How does a binder grip a patch that is mostly grease, yet dotted with charge? This site on the phosphatidylglycerophosphatase GEP4 from leotiomyceta offers helices rich in leucine, along with methionine, phenylalanine and a pair of arginines. A 91-residue minibinder meets it with two helices. Every structure and binding outcome here is a computational prediction, not an assay result.

Target: MPLFSNLPAARLTLSYLLHDPSSVLPHAQVPTFLFLPLPLSAALPSKPSPQVRALVLDKDNTLCPPETNMMHPTYLTKLDKIRSSPEFSHSSHSILIVSNTAGSTASAVHEAEAKALEAELGIPVLRQHPERRKPFCGPDVLKYFSDHGVTSNPAEIVVVGDRLGTDVVMAREMGAWSMWVRDGFRNPEMPGRDYRGSLAKMEVRFERLLRGGLGKRAPFPKGFPS

Starting binder: NIEELEEEIEELEEWLEDYAAIKKIFKKVLKKLKKKKKKPEGEEDDDDEFIPELLEVIIEFLEFEIDDLKEIIKYIAKKMKDLKKLIKKLQ

Modelled complex:
């Protein structure tokens, strides 16, 4: 199947919007990746705060401009701070990049992109079947962290990304926490440049209307009463 | 070889059927939502949660997805046509 559309993701998003709209909402949000708080657990809305042991990072429009693999030095500095923080320094496998472009097993180009990104960042990139793109690769993410002894509990995982329909919904589907990067990637030297596409901008409006207008809130993972 | 090209065409036909079916579903949902938007104030079902701004954003989302589906279907149809021409040249 060509990568022209994540149509199954669109169907799932539509179903949530019509029948259970709270499920598209993030648990927390920041303007950009640079504002990700440490400890990450303290930014999540539950009391007591969850134990966070694993981090899933989106690439496109979260760490980099869309369709690129080069990270700005300021973003690299932030990533190093996160990697060395107490929540994530316990394992070299505690942070995983999950991208709908890099790491697809159906393409040599995507495998090469994943290898280049891993070499630049020192962080693994999930290899995934093209039919299990976000939001449907939660089982693969859970298996990765379990196989590497990081965690088997999805409520110890935070998914960070710019898209409600892929990143936030994946967290909902797998039972993890979500941190939404509301403004996407912003170049510190050109902070006015907005790389978000039409769907990401619509999702900002969805979130505002659901949370602000209707008082809807994201359901918490198992073991945390909302 | 021709056999591989014929197999690719068969896969594309299956994808075309799937995308067309989903587009039809999205169009049906879109029609229902546009009808709901047109109801005068005070004639809505009292059990419905009325959020005109949210309804507009959902309609916009569906229109975007339907347009994307149209382009994908068009691309698949063209690729199948090109593959059939290639097979004819090889025969």
């Amino acid at each position: 199947m060509p990568l022209f559309s994540n149509l199954p993701a669109a169907r799932l998003t539509l179903s949530y919007l019509l029948h259970d709209p709270s499920s598209v909402l993030p648990h927390a949000q920041v303007p950009t990746f640079l504002f990700l708080p440490l400890p990450l657990s303290a930014a999540l809305p539950s009391k007591p705060s969850p134990q966070v042991r694993a981090l899933v990072l989106d690439k496109d429009n979260t760490l980099c401009p869309p369709e690129t693999n080069m990270m700005h030095p300021t973003y690299l500095t932030k990533l190093d701070k996160i990697r060395s923080s107490p929540e994530f320094s316990h394992s070299s496998h505690s942070i995983l990049i999950v991208s709908n472009t890099a790491g697809s097993t159906a393409s040599a180009v995507h495998e090469a992109e994943a290898k280049a990104l891993e070499a630049e960042l020192g962080i693994p990139v999930l290899r995934q079947h093209p039919e299990r793109r976000k939001p449907f690769c939660g089982p693969d993410v859970l298996k990765y962290f379990s196989d590497h002894g990081v965690t088997s509990n999805p409520a110890e995982i935070v998914v960070v990304g710019d898209r409600l329909g892929t990143d936030v919904v994946m967290a909902r589907e797998m039972g993890a926490w979500s941190m939404w990067v509301r403004d996407g990637f912003r170049n510190p030297e050109m902070p006015g440049r907005d790389y978000r596409g039409s769907l990401a901008k619509m999702e900002v409006r969805f979130e505002r209307l659901l949370r602000g207008g209707l008082g809807k809130r994201a359901p918490f993972p198992k073991g945390f009463p909302s | 070889n021709i056999e591989e090209l014929e197999e690719e065409i068969e896969e594309l036909e299956e994808w075309l059927e799937d995308y067309a079916a989903i587009k039809k579903i999205f169009k049906k949902v879109l029609k229902k939502l546009k009808k709901k938007k047109k109801k005068p104030e005070g004639e809505e079902d009292d059990d419905d949660e009325f959020i005109p701004e949210l309804l507009e954003v959902i309609i916009e989302f569906l229109e975007f997805e339907i347009d994307d589906l149209k382009e994908i279907i068009k691309y698949i149809a063209k690729k199948m046509k090109d593959l059939k021409k290639l097979i004819k040249k090889l025969q």

Each mutant is made from, and compared with, the best design so far, called the working design. Residues belong to the binder unless marked as the target's.

Q: What is the verdict on W15D?

A: Beneficial, by prediction. W15, in the first helix, rests against target P2, while aspartate makes no lasting contact. Losing a contact does not explain a gain, though the bulky ring may fit awkwardly beside the target's N-terminus. W15D is kept.

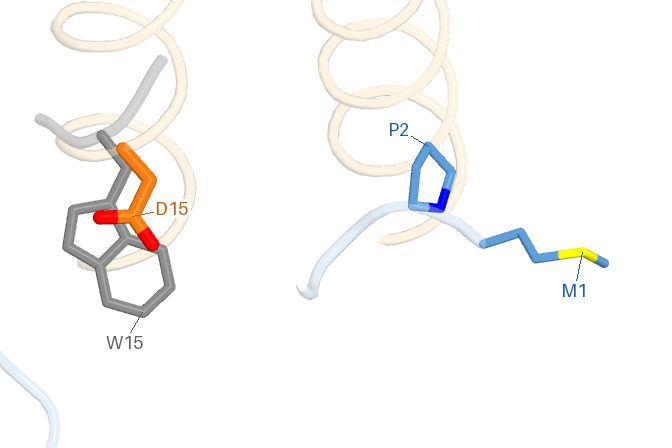
W15D near target M1 and P2, with the old side chain gray, the new one orange and target residues blue. Dashes in these pictures mark polar contacts in a single prediction; a bond that most other predictions lack is treated as absent in the text.

Q: Does L62V+Y75E bring stronger binding than the working design?

A: No, predicted binding weakens. In the second helix, V62 loses leucine's contact with target L14, and E75 loses tyrosine's faint touch on target M1. The binder shifts: D15 forms a salt bridge with target R11, while F26 leaves that arginine and replaces L33 on target L18. Either swap could be responsible, and both are dropped.

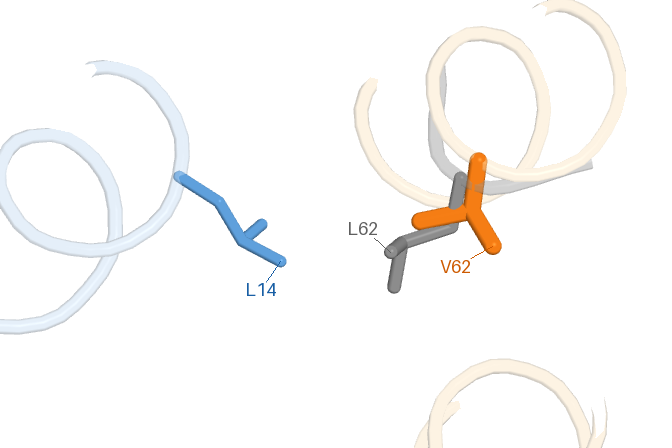
L62V beside target L14.

Q: Is F26V+L62F an upgrade?

A: No, a large predicted downgrade. F26 spans target A10, R11 and L14 from the first helix, and valine holds none of them. F62 reaches target L14 and L18, but F61, E65 and L69 lose contacts. The new ring apparently cannot replace the old one, although the swaps are not separated here.

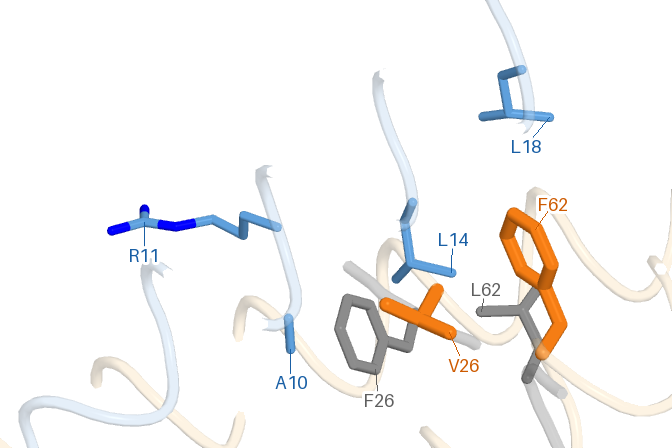
F26V+L62F with target A10, R11, L14 and L18.

Q: Does D18Y+V57Y raise, lower or preserve binding?

A: It raises predicted binding. In the first helix, Y18 meets target L7, where aspartate has no steady partner. In the second, V57 touches target R205 and F206, whereas Y57 spreads across target L17, M202 and F206, taking over the latter two from F61. Both rings plausibly cover greasy surface, and the pair is kept with the credit undivided.

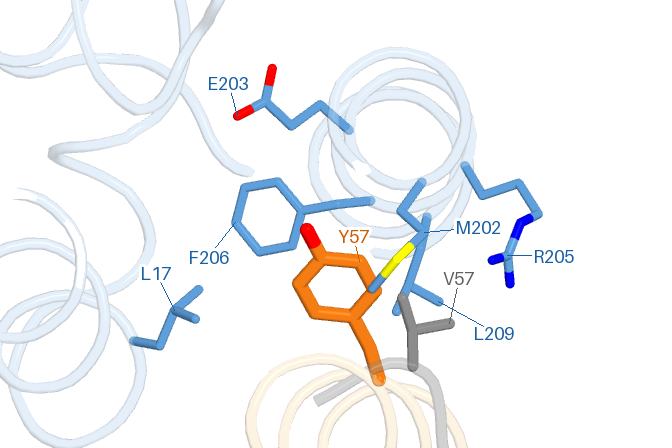
V57Y among target L17, M202, E203, R205, F206 and L209.

Q: Following Y57I, how does the binder compare with the working design?

A: It is predicted to bind worse. Isoleucine keeps target F206 and adds target L209, but gives up target L17 and M202. This suggests that hydrophobicity is not enough, and that tyrosine's reach between target helices matters. Y57 stays.

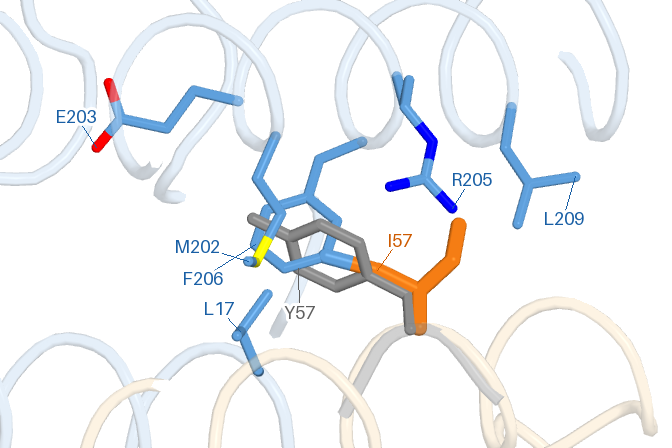
Y57I among target L17, M202, E203, R205, F206 and L209.

Q: What is the verdict on Y19W?

A: Strongly detrimental, by prediction. Y19, in the first helix, lies against target L7. With tryptophan, the binder cannot be placed reliably, so there are no new contacts to interpret. Crowding by the larger ring is only a guess. Y19 stays.

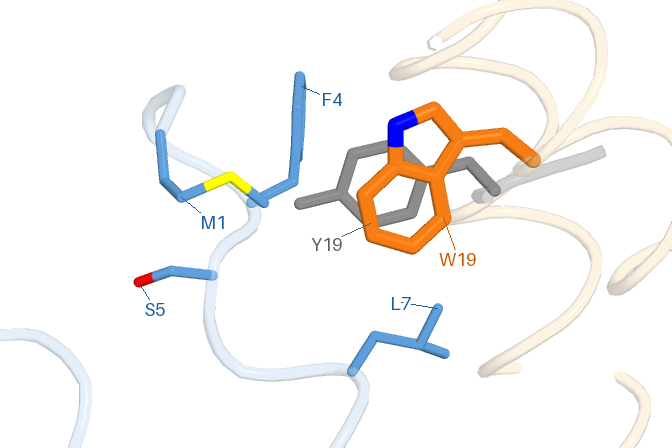
Y19W with target M1, F4, S5 and L7.

Q: Does I22G bring about stronger binding?

A: Yes, stronger binding is predicted. I22, in the first helix, presses on target L7 and R11, while glycine only grazes that leucine. The contacts do not explain the gain, and glycine usually destabilizes helices, but removing the side chain may give neighboring rings room to settle. I22G is kept.

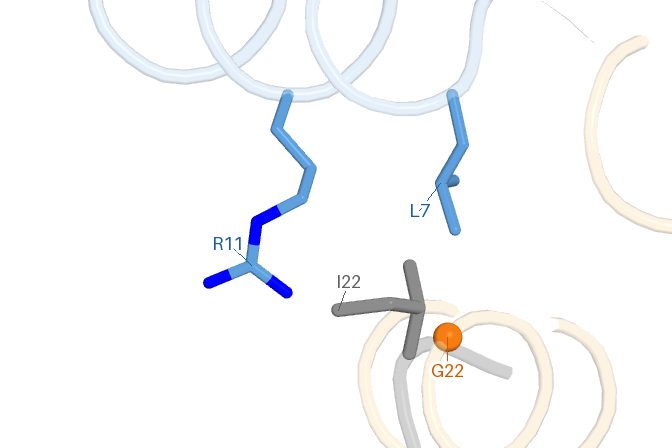
I22G beside target L7 and R11.

Q: Is L62V alone an upgrade?

A: No, more of a predicted sidegrade, so L62 stays. This time valine still reaches target L14, although L33 loses target L18. That casts suspicion on Y75E in the earlier pair, but the working design has changed since then.

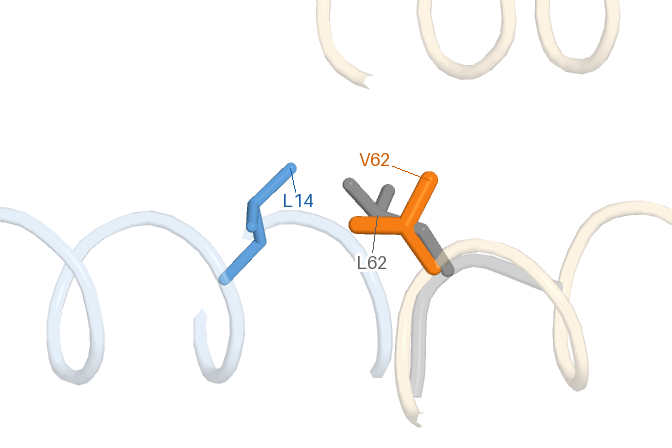
L62V next to target L14.

Q: Does I72L raise, lower or preserve binding?

A: It preserves predicted binding. I72, in the second helix, sits against target S5, while leucine merely brushes target L3. The exact fit against this target loop seems to matter little. The swap is not kept.

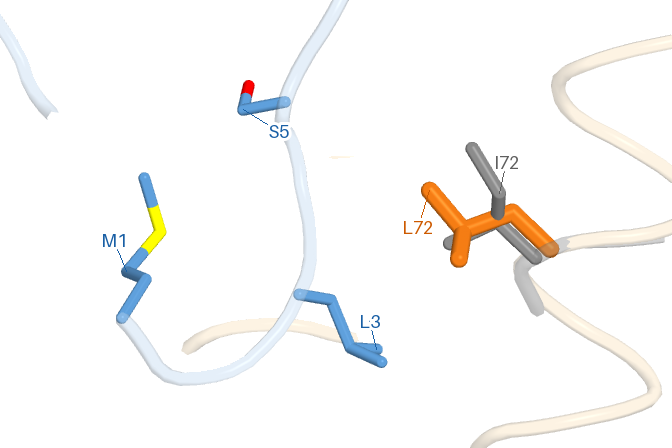
I72L with target M1, L3 and S5.

Q: Following F50N, how does the binder compare with the working design?

A: It is expected to bind comparably. F50, in the binder's loop, covers target L18, and the polar asparagine lets go. L33 and I58 also contact that leucine, which may make the ring dispensable. With nothing gained, F50 remains.

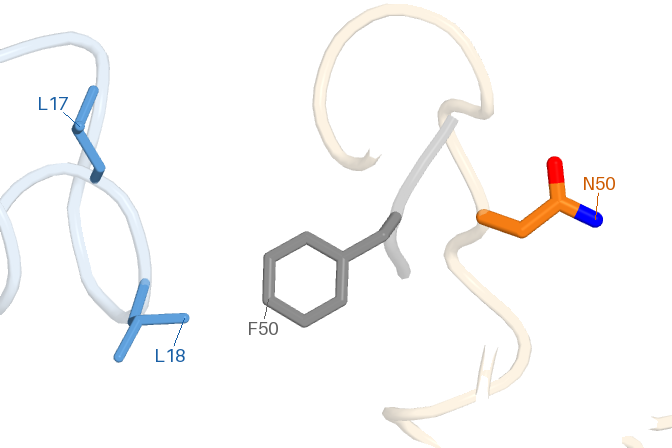
F50N near target L17 and L18.

Q: What is the verdict on F61Y+Y75F?

A: Neutral, by prediction. Y61 keeps phenylalanine's contacts with target T13, L14, L17 and L199, and trades packing against target A10 for a hydrogen bond to its backbone. F75 finds target L3, where tyrosine has no stable contact. The new bond may only repay the cost of taking a hydroxyl out of water, or the swaps may cancel. Neither is kept.

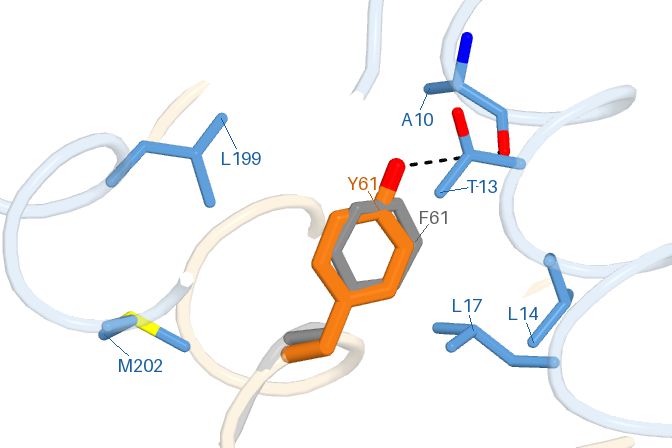
F61Y among target A10, T13, L14, L17, L199 and M202.

Q: Does Y19N+I72V bring stronger binding?

A: No, predicted binding roughly matches the working design, which stands. N19 exchanges ring contacts with target F4 and L7 for a hydrogen bond to target S5. V72 keeps target S5 and adds target F4, while Y18 picks up target P8. These gains may offset the lost ring.

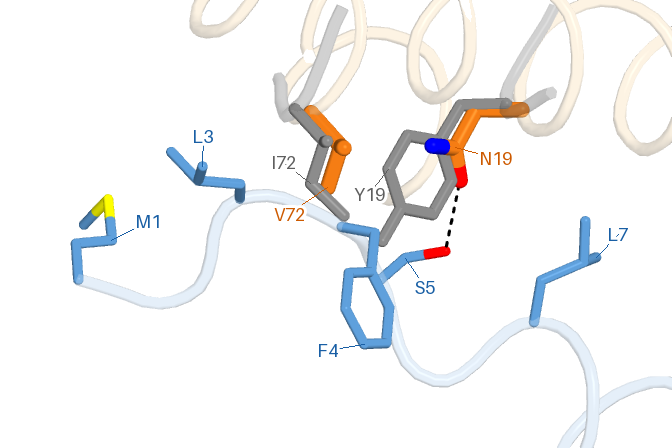
Y19N+I72V with target M1, L3, F4, S5 and L7.

Q: Is E60I+E65A an upgrade?

A: No, a predicted downgrade. In the second helix, E60 forms a salt bridge with target R205, which isoleucine trades for a nonpolar contact with target M202. A65 loses glutamate's contact with target A10, and F61 slips off target L199. The broken charge pair is a plausible cause, but it is not tested alone. Both glutamates stay.

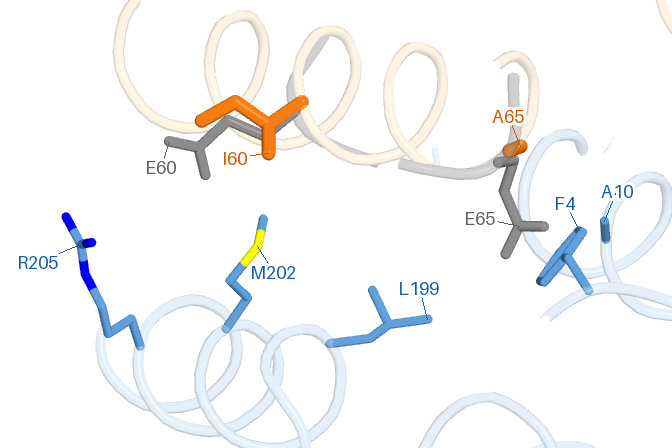
E60I+E65A with target F4, A10, L199, M202 and R205.

Q: Does F64V raise, lower or preserve binding?

A: It preserves computed binding. F64, in the second helix, lies on target S198 and L199. Valine touches target L199 and M202, and I76 gains target F4. A smaller hydrophobic group seems sufficient, but it is not adopted.

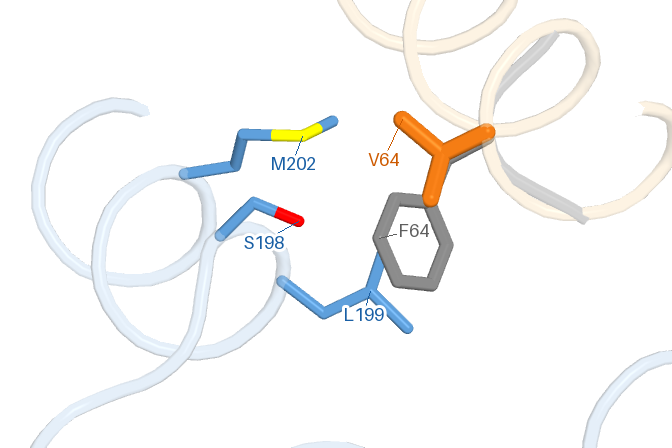
F64V beside target S198, L199 and M202.

Q: Following D15V, how does the binder compare with the working design?

A: It is predicted to bind comparably, so D15 stays. Valine settles against target F4, which aspartate only skims. Since charged and nonpolar side chains serve alike, the earlier gain here probably comes from removing tryptophan.

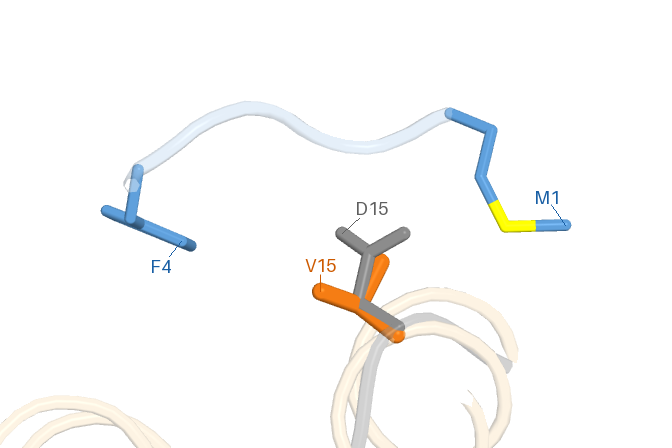
D15V near target M1 and F4.

The best design overall carries W15D+D18Y+I22G+V57Y. It is predicted to bind far better than the start, with a confidently modelled interface.

Final binder: NIEELEEEIEELEEDLEYYAAGKKIFKKVLKKLKKKKKKPEGEEDDDDEFIPELLEYIIEFLEFEIDDLKEIIKYIAKKMKDLKKLIKKLQ

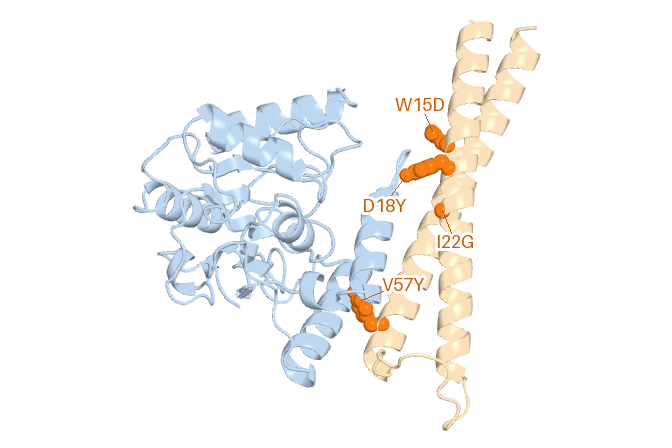
The final complex, with the target pale blue, the binder pale orange and side chains that differ from the start as orange spheres.

For this target, the predictions favor an aromatic center: F26 over target L7, A10, R11 and L14, with Y57 and F61 bridging the target's helices. Y18 and Y19 cover target L7, although Y18 is never tested alone. Around that center, they favor keeping E60 opposite target R205 together with E65, a modest side chain at binder position 15, and glycine over isoleucine at 22. Binder positions 50, 62, 64 and 72 tolerate the single swaps tried.

The predictions argue against tryptophan at binder position 15 or 19, a short branched side chain at 57, moving the ring from 26 to 62, combining L62V with Y75E, and replacing both glutamates at once.